Minibinder design against a Lactobacillales PTS sugar transporter subunit IIA

A glutamate stands out among the alanines, leucines and serines of a mostly helical patch on PTS sugar transporter subunit IIA from Lactobacillales. This patch is the site for a 67-residue minibinder. All structures and binding outcomes described here come from computation, with no experimental measurement behind them.

Target sequence: MEILITSHGGLCTGILESYEMLAGQPVGITALPLNQTDTGEYQQRLSQIMETKHEDGLLILCDIVAGTPYNESFKGFLRYPDDIRVVSGLNLAMLLEAGLALNSVSNLEDLANLAQAAAIASVVQPDTNETEGEDTEIDF

Starting binder sequence: SPREAFIGFLERLIKYAKINIEGTKEQMAEAKAAGNDPARYEQLKKSLTFLQNLLKMTQEMLKLAKQ

Co-folded model of the target and the binder:
């Protein structure tokens, strides 16, 4: 299995650099930024990646739903529904868990579920004691 | 809850960091025994240092999250 991270602009490139700072060499992880005003070159490169890498399982992590990276990746999922999974909401935690689990998880669906769960679970705020109305406040 | 989910994420990240540390140590032993690619051995050593630091930072955060 392999991971592709893709985004509008350099978001995925920056996330890959941060991954390297925390986990070292990003084995099995490729970044493809959309940096051009013409989407045709991006679409050709993304199509090539999907055609050459889907057979062993390809997890695609996109920045945002309904953008060009997500929509083109979703077309790849429709074409190869057993071989490609797409998850939106790309962040560093998603890549850290999925990248480190890549050789430990035996199927693509579990890797995609793990990535989605990590992305959601990692977004937190510190708990504060200043919410002293915790037991009694909301009736209505 | 968001707190329980975050603890779960930290625990899984610790699990996978430990697996990758052990795998890296095994690859380092193999590279040392072969003795023919010192650049590869040095890359593995750097990877091990990154993973050990990640494990330590994640374990410290888990302690804080459970307080």
């Amino acid at each position: 299995m392999e991971i592709l991270i893709t985004s509008h602009g350099g978001l995925c490139t920056g996330i890959l650099e941060s991954y390297e700072m925390l986990a070292g060499q990003p084995v099995g992880i490729t970044a493809l930024p959309l940096n051009q005003t013409d989407t045709g070159e991006y679409q050709q490169r993304l199509s090539q990646i999907m055609e050459t890498k889907h057979e062993d399982g390809l997890l695609i992590l996109c920045d945002i739903v309904a953008g060009t990276p997500y929509n083109e990746s979703f077309k790849g999922f429709l074409r190869y529904p057993d071989d490609i999974r797409v998850v939106s909401g790309l962040n560093l935690a998603m890549l850290l868990e999925a990248g480190l689990a890549l050789n430990s998880v035996s199927n693509l669906e579990d890797l995609a579920n793990l990535a989605q769960a990590a992305a959601i679970a990692s977004v937190v705020q510190p708990d504060t004691n200043e919410t002293e109305g915790e037991d009694t406040e909301i009736d209505f | 809850s968001p707190r329980e989910a975050f603890i779960g994420f930290l625990e899984r990240l610790i699990k996978y960091a430990k697996i990758n540390i052990e795998g890296t140590k095994e690859q380092m032993a193999e590279a040392k025994a072969a003795g023919n690619d010192p650049a590869r051995y040095e890359q593995l050593k750097k990877s091990l240092t990154f993973l050990q630091n990640l494990l330590k930072m994640t374990q410290e955060m888990l302690k804080l999250a459970k307080q």

The binder's first helix lies along target residues 93 to 124, which include that glutamate, Glu97. Its second helix meets a helix end and loop at target residues 20 to 25. Every substitution is in the binder. Each mutant is built on and compared with the reference, the best design up to that point.

1. Phe6→Leu + Ile19→Val is predicted to bind far worse, and the starting design remains the reference. In the first helix, Phe6 rests against target Ser122 and Val124, while Ile19 only grazes target Ser104. The mutant has no reliable docked position. Both side chains shrink, and the loss of the ring is the likelier cause given its fuller contact, though the pair cannot be separated.

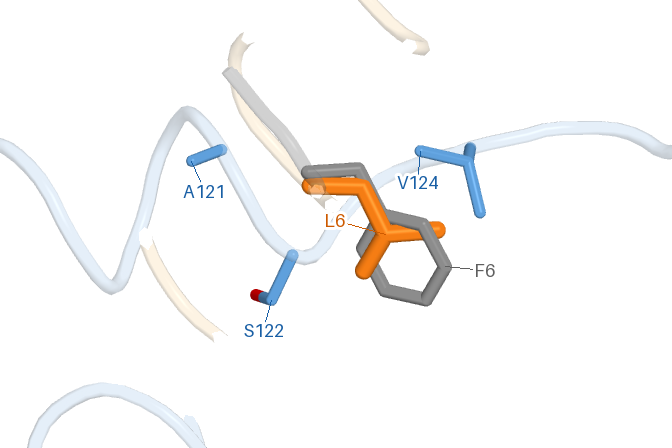
Phe6→Leu, overlaid on the reference pose near target Ala121, Ser122 and Val124, with the old side chain gray, the new one orange and target residues blue. Each close-up shows one of several predicted models, with close polar atoms joined by dashes; the text goes by what most predictions agree on, which may be fewer bonds.

2. Gly23→Glu + Phe50→Leu ranks higher and becomes the reference. In the second helix, Phe50 lies against target Met21, Ala23 and Gly24, whereas Leu50 just brushes target Glu20, Met21, Leu22 and Gly24. Binder position 23 makes no lasting contact either way. Lighter packing does not explain the gain, but glutamate favors a helix more than glycine does and may steady the binder.

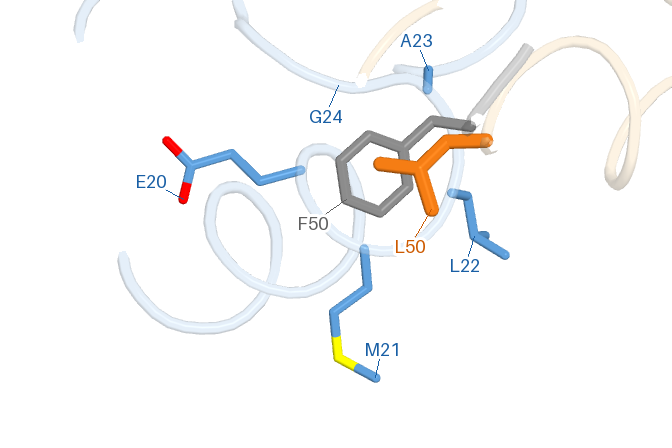
Phe50→Leu beside target Glu20, Met21, Leu22, Ala23 and Gly24.

3. Arg12→Asn + Leu54→Ile gives a predicted loss. Binder Arg12 forms a salt bridge with target Glu97, and the short, neutral asparagine keeps the touch without the charge pairing. In the second helix, Ile54 settles against target Leu22, which Leu54 only skims, but binder Leu51 loses target Ala23. The missing salt bridge is a plausible cause, although both helices are affected.

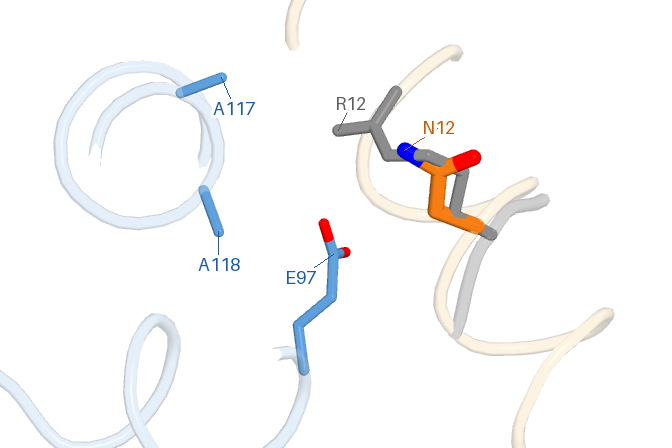
Arg12→Asn with target Glu97, Ala117 and Ala118.

4. With Phe9→Thr + Leu54→Ile, predicted affinity decreases sharply. The ring of binder Phe9 spans target Ala93, Glu97, Ala118 and Ser122, and the mutant cannot be placed with confidence. Ile54 still allows docking in mutant 3, so suspicion falls on Thr9. A small, polar side chain probably cannot cover the surface that the ring fills.

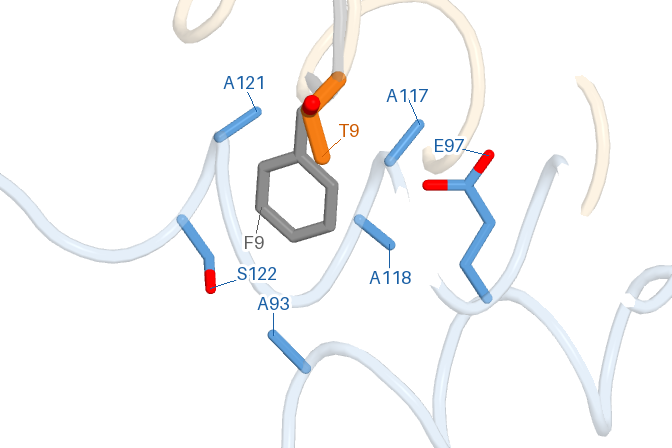
Phe9→Thr, overlaid on the reference pose among target Ala93, Glu97, Ala118 and Ser122.

5. Ala5→Arg + Tyr16→Val ranks far lower. Binder Tyr16 reaches across target Glu97, Leu100, Ala101, Ser104 and Leu114, while Ala5 sits at the fringe near target Ala121. No dependable complex emerges for the mutant. Valine is likely too short to replace the tyrosine, and a bulky arginine at the fringe may add to the cost.

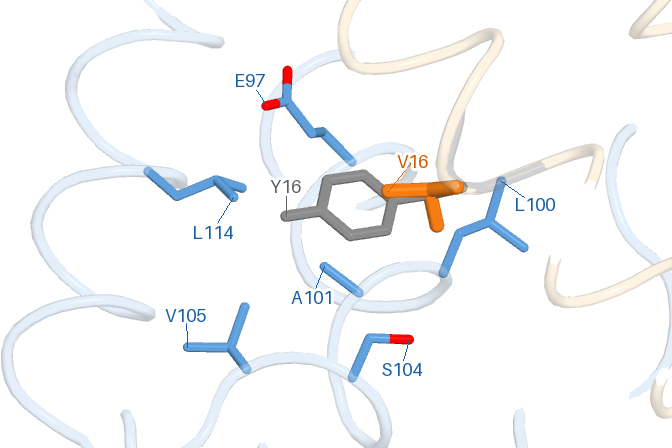
Tyr16→Val, overlaid on the reference pose with target Glu97, Leu100, Ala101, Ser104 and Leu114.

6. Thr49→Ser + Thr58→Leu is predicted to bind better, and both substitutions are carried forward. Neither of these second-helix positions holds a contact with the target, before or after. Elsewhere, binder Leu13 picks up target Glu97 and binder Leu54 closes on target Leu22, while binder Phe9 lets go of Glu97. The effect appears indirect, perhaps because replacing two β-branched threonines changes how the helix settles.

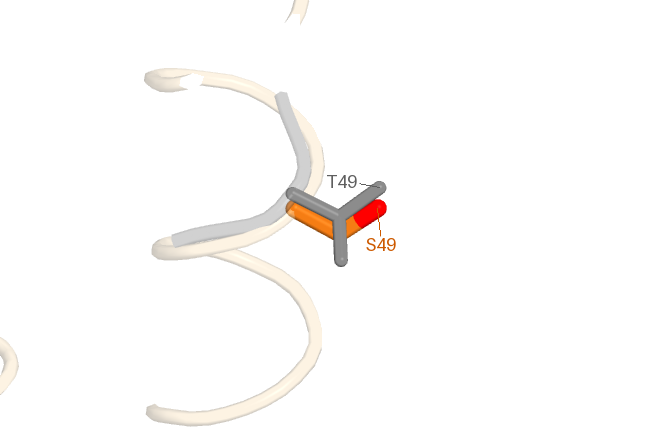
Thr49→Ser, with no target residue near enough to be drawn.

7. Predicted affinity decreases for Ser47→Glu + Leu54→Phe. Phe54 extends the leucine's contact with target Leu22 to target Leu96 and Leu100, and binder Phe9 gains target Ala121. Ser47 lightly meets the target's loop at Gly24 and Gln25, but Glu47 grazes only Gln25. The added packing does not account for a loss. The ring may crowd the interface, or the glutamate may suit the loop poorly.

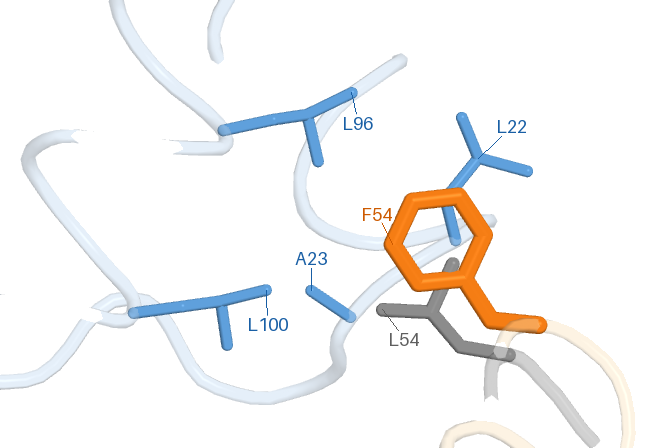
Leu54→Phe among target Leu22, Ala23, Leu96 and Leu100.

8. Arg12→Lys + Asn20→Leu produces a large predicted loss. In the reference, Arg12 pairs with target Glu97, and binder Asn20 both touches target Leu100 and hydrogen-bonds to its backbone. The mutant finds no trustworthy pose. Lysine keeps the positive charge, though with a different reach and shape, whereas a leucine side chain cannot make the hydrogen bond at all. Either change could contribute.

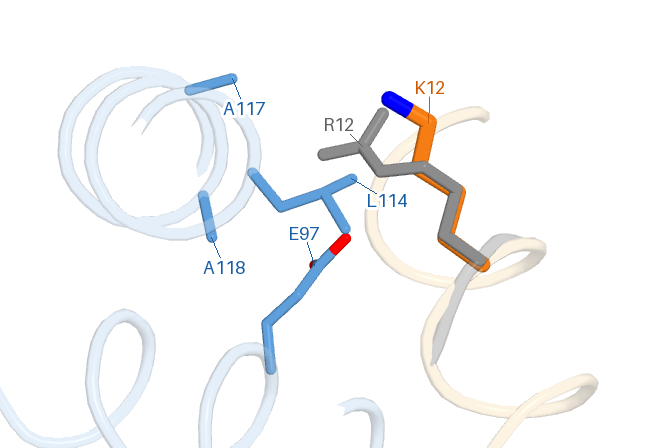
Arg12→Lys with target Glu97, Leu114, Ala117 and Ala118.

9. Leu13→Val + Leu54→Tyr is predicted to bind much worse. Binder Leu13 sits against target Leu96 and Glu97, and binder Leu54 against target Leu22. The mutant's placement is too uncertain for new contacts to be read. Valine may fall short of the target surface, while tyrosine brings bulk and a hydroxyl into a leucine-rich area.

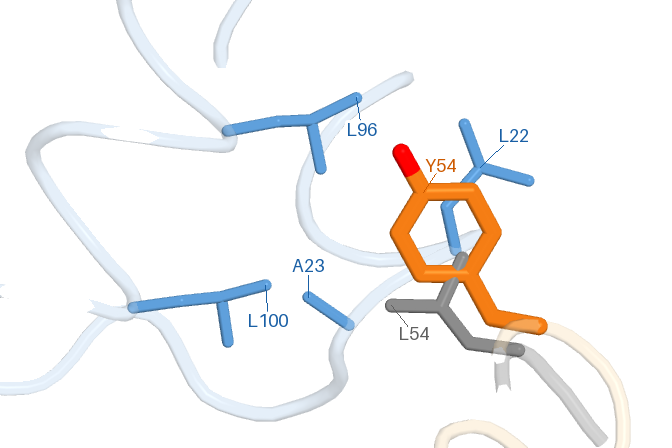
Leu54→Tyr near target Leu22, Ala23, Leu96 and Leu100.

10. Phe9→Tyr + Gln43→Leu ranks lower. Tyr9 keeps the ring's contacts with target Ala93, Ala118 and Ser122, adds target Glu97 and hydrogen-bonds to the Ala93 backbone. In the second helix, Leu43 lies against target Gln25 as Gln43 does, but binder Leu54 loses target Leu22. That lost contact, or a nonpolar side chain beside a polar loop residue, may outweigh the new bond.

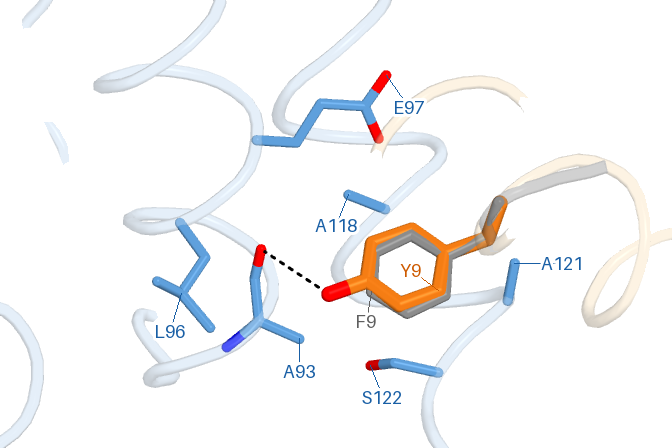
Phe9→Tyr among target Ala93, Leu96, Glu97, Ala118 and Ser122.

11. For Ile19→Leu + Leu54→Lys, predicted affinity decreases steeply. Binder Ile19 has only a glancing contact with target Ser104, while Leu54 leans on target Leu22, and the mutant does not dock convincingly. The change at 19 is conservative. Lysine is the stronger suspect, since burying a charge among the target's leucines would be costly.

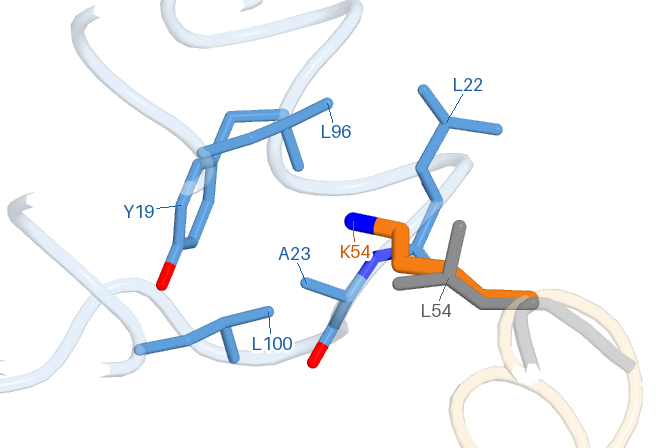
Leu54→Lys, overlaid on the reference pose near target Tyr19, Leu22, Ala23, Leu96 and Leu100.

12. Arg12→Asp + Asn20→Leu ranks far below the reference. Aspartate puts a negative charge where arginine pairs with target Glu97, and leucine again removes the side chain that bonds to the backbone of target Leu100. No well-defined complex results. Repulsion is plausible, but mutant 8 also loses its pose with a positive residue at 12, so the shared Leu20 may matter as much.

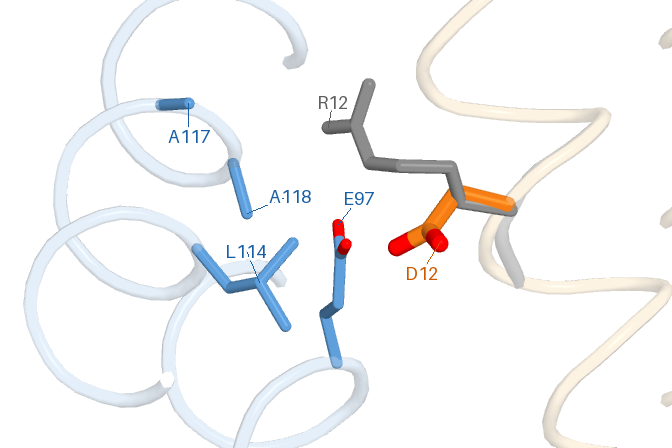
Arg12→Asp, overlaid on the reference pose with target Glu97, Leu114, Ala117 and Ala118.

13. Arg12→His + Ser47→Arg is predicted to bind worse. His12 gives up the salt bridge and only brushes target Glu97 and Leu114. Arg47 skims target Ala23 and Gln25, with no firmer hold than serine. Binder Tyr16 also loses Glu97, and binder Leu54 loses target Leu22. As with asparagine, a shorter and largely neutral residue at 12 seems a poor partner for the glutamate.

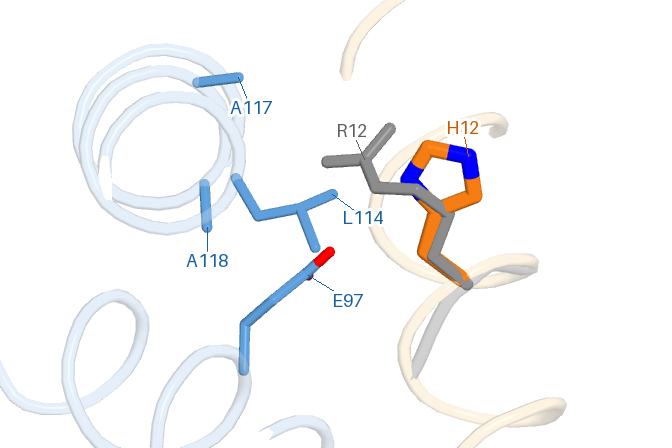
Arg12→His beside target Glu97, Leu114, Ala117 and Ala118.

14. A large predicted loss follows Tyr16→Phe + Leu50→Phe. Tyr16 covers the target surface from Glu97 to Leu114, Leu50 lightly meets the stretch from target Glu20 to Gly24, and the mutant has no credible pose. The starting design docks with Phe50, which points toward the missing hydroxyl at 16. However, no hydrogen bond is assigned to that hydroxyl, so the contacts leave the size of the loss unexplained.

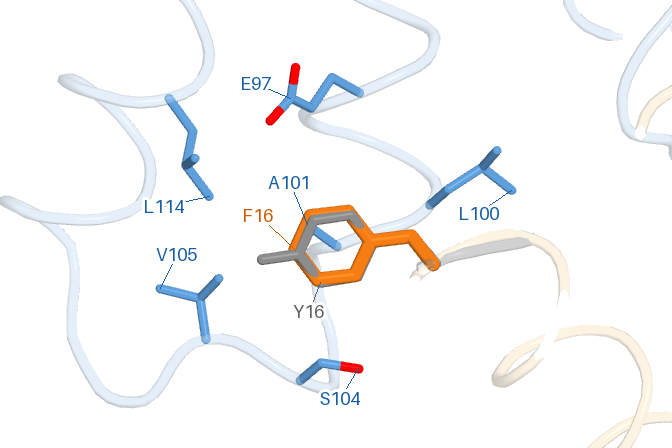
Tyr16→Phe, overlaid on the reference pose with target Glu97, Leu100, Ala101, Ser104 and Leu114.

15. Phe9→Tyr + Leu50→Ile leaves predicted affinity about level, and the reference stays. Tyr9 again adds target Glu97 and a hydrogen bond to the backbone of target Ala93. Ile50 presses on target Leu22, Ala23 and Gly24 more closely than leucine does. Together with mutant 10, this suggests that tyrosine can fit at 9, without evidence that its extra bond brings a net benefit.

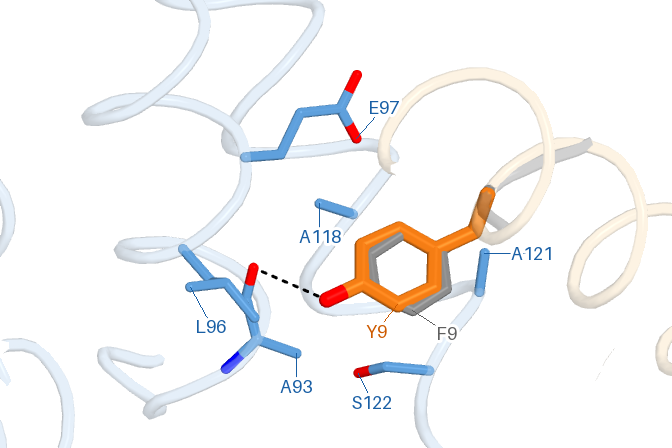
Phe9→Tyr with target Ala93, Glu97, Ala118, Ala121 and Ser122.

16. Tyr16→Val + Leu51→Val is predicted to bind far worse. The first substitution removes the broad ring lying over target Leu100, Ala101 and their neighbors, and the second shortens the side chain resting on target Ala23. The mutant's position on the target is unresolved. Val16 has now accompanied this outcome with two different partners, which implicates it, while the effect of Val51 remains unknown.

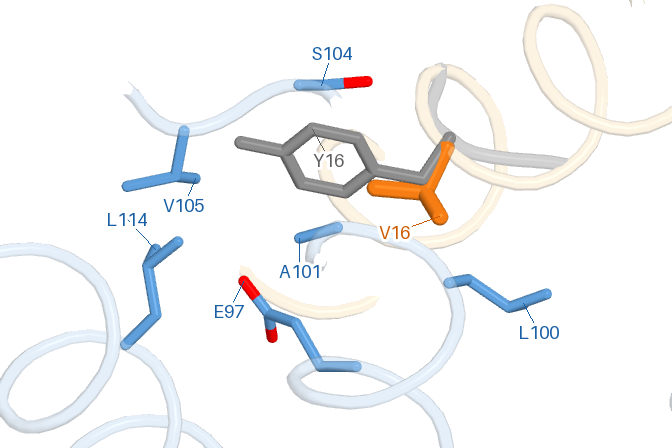
Tyr16→Val, overlaid on the reference pose near target Glu97, Leu100, Ala101, Ser104 and Leu114.

17. Predicted affinity increases with Ser47→Asp + Leu50→Lys, which becomes the reference. Where serine only grazes the loop, Asp47 sits against target Gly24 and Gln25 and hydrogen-bonds to the Gln25 backbone. Lys50 trades leucine's faint contacts for a hydrogen bond to the backbone of target Glu20. Helix ends and loops expose unpaired backbone groups, which probably explains why polar side chains suit this edge. The credit belongs to the pair.

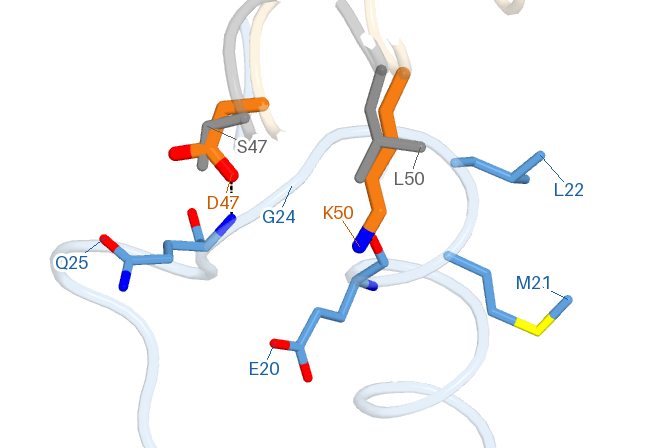
Ser47→Asp + Leu50→Lys beside target Glu20, Met21, Leu22, Gly24 and Gln25.

18. Tyr16→Pro + Gln43→Pro ranks much lower. Pro16 retains only target Leu100 from the tyrosine's broad footprint, and Pro43 just skims target Gln25. Binder Arg12 and Leu13 both lose packing against target Glu97. Binder Ala5 gains target Ala121 and binder Asp47 adds a hydrogen bond to Gln25, evidently too little to compensate. Besides removing the ring, this mutant puts a proline in each helix and probably distorts them.

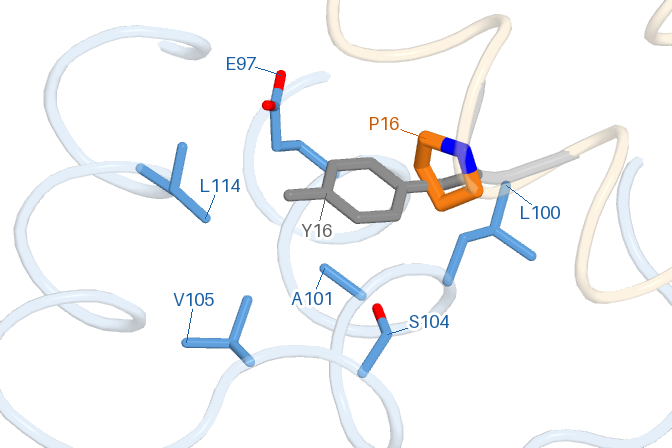
Tyr16→Pro with target Glu97, Leu100, Ala101, Ser104 and Leu114.

The best design overall is mutant 17, which has a confidently modelled interface and is predicted to bind far better than the start. Its net changes are Gly23→Glu + Ser47→Asp + Thr49→Ser + Phe50→Lys + Thr58→Leu.

Final binder sequence: SPREAFIGFLERLIKYAKINIEETKEQMAEAKAAGNDPARYEQLKKDLSKLQNLLKMLQEMLKLAKQ

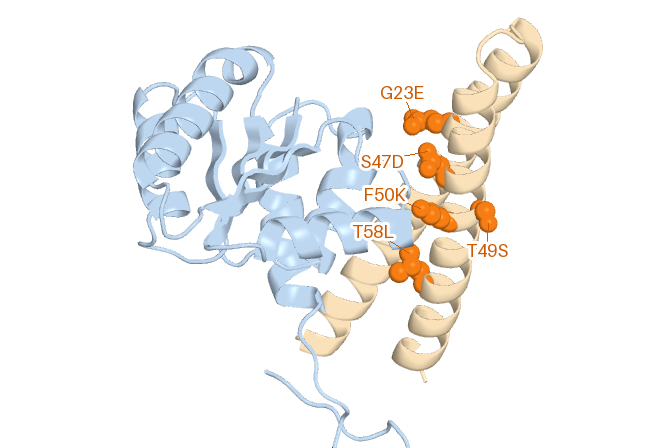
The whole final complex, with the target pale blue, the binder pale orange and side chains that differ from the start as orange spheres.

On the binder's first helix, the predictions favor large side chains covering the target's mostly nonpolar face. Phe6 covers target Ser122 and Val124, an aromatic ring at 9 spans target Ala93, Ala118 and Ser122, and Leu13 meets target Leu96 and Glu97. Tyr16 has the broadest footprint, and every mutant replacing it ranks far lower. Two polar anchors complete this side: Arg12 for target Glu97 and Asn20 for the backbone of target Leu100.

On the second helix, the predictions favor polar partners for the target's exposed backbone, with Asp47 bonding to target Gln25 and Lys50 to target Glu20. Binder Gln43 and Leu51 rest alongside, on target Gln25 and Ala23 respectively. Leucine remains the preferred residue at 54, since mutants with a β-branched, aromatic or charged residue there all rank lower. Positions off the interface, such as 23, 49 and 58, also appear to offer room for predicted gains.

The changes to avoid are shrinking the first helix's contact residues, giving up either polar anchor, placing charge among the target's leucines and putting proline in the helices. Because substitutions come in pairs throughout, each single-position preference is an inference.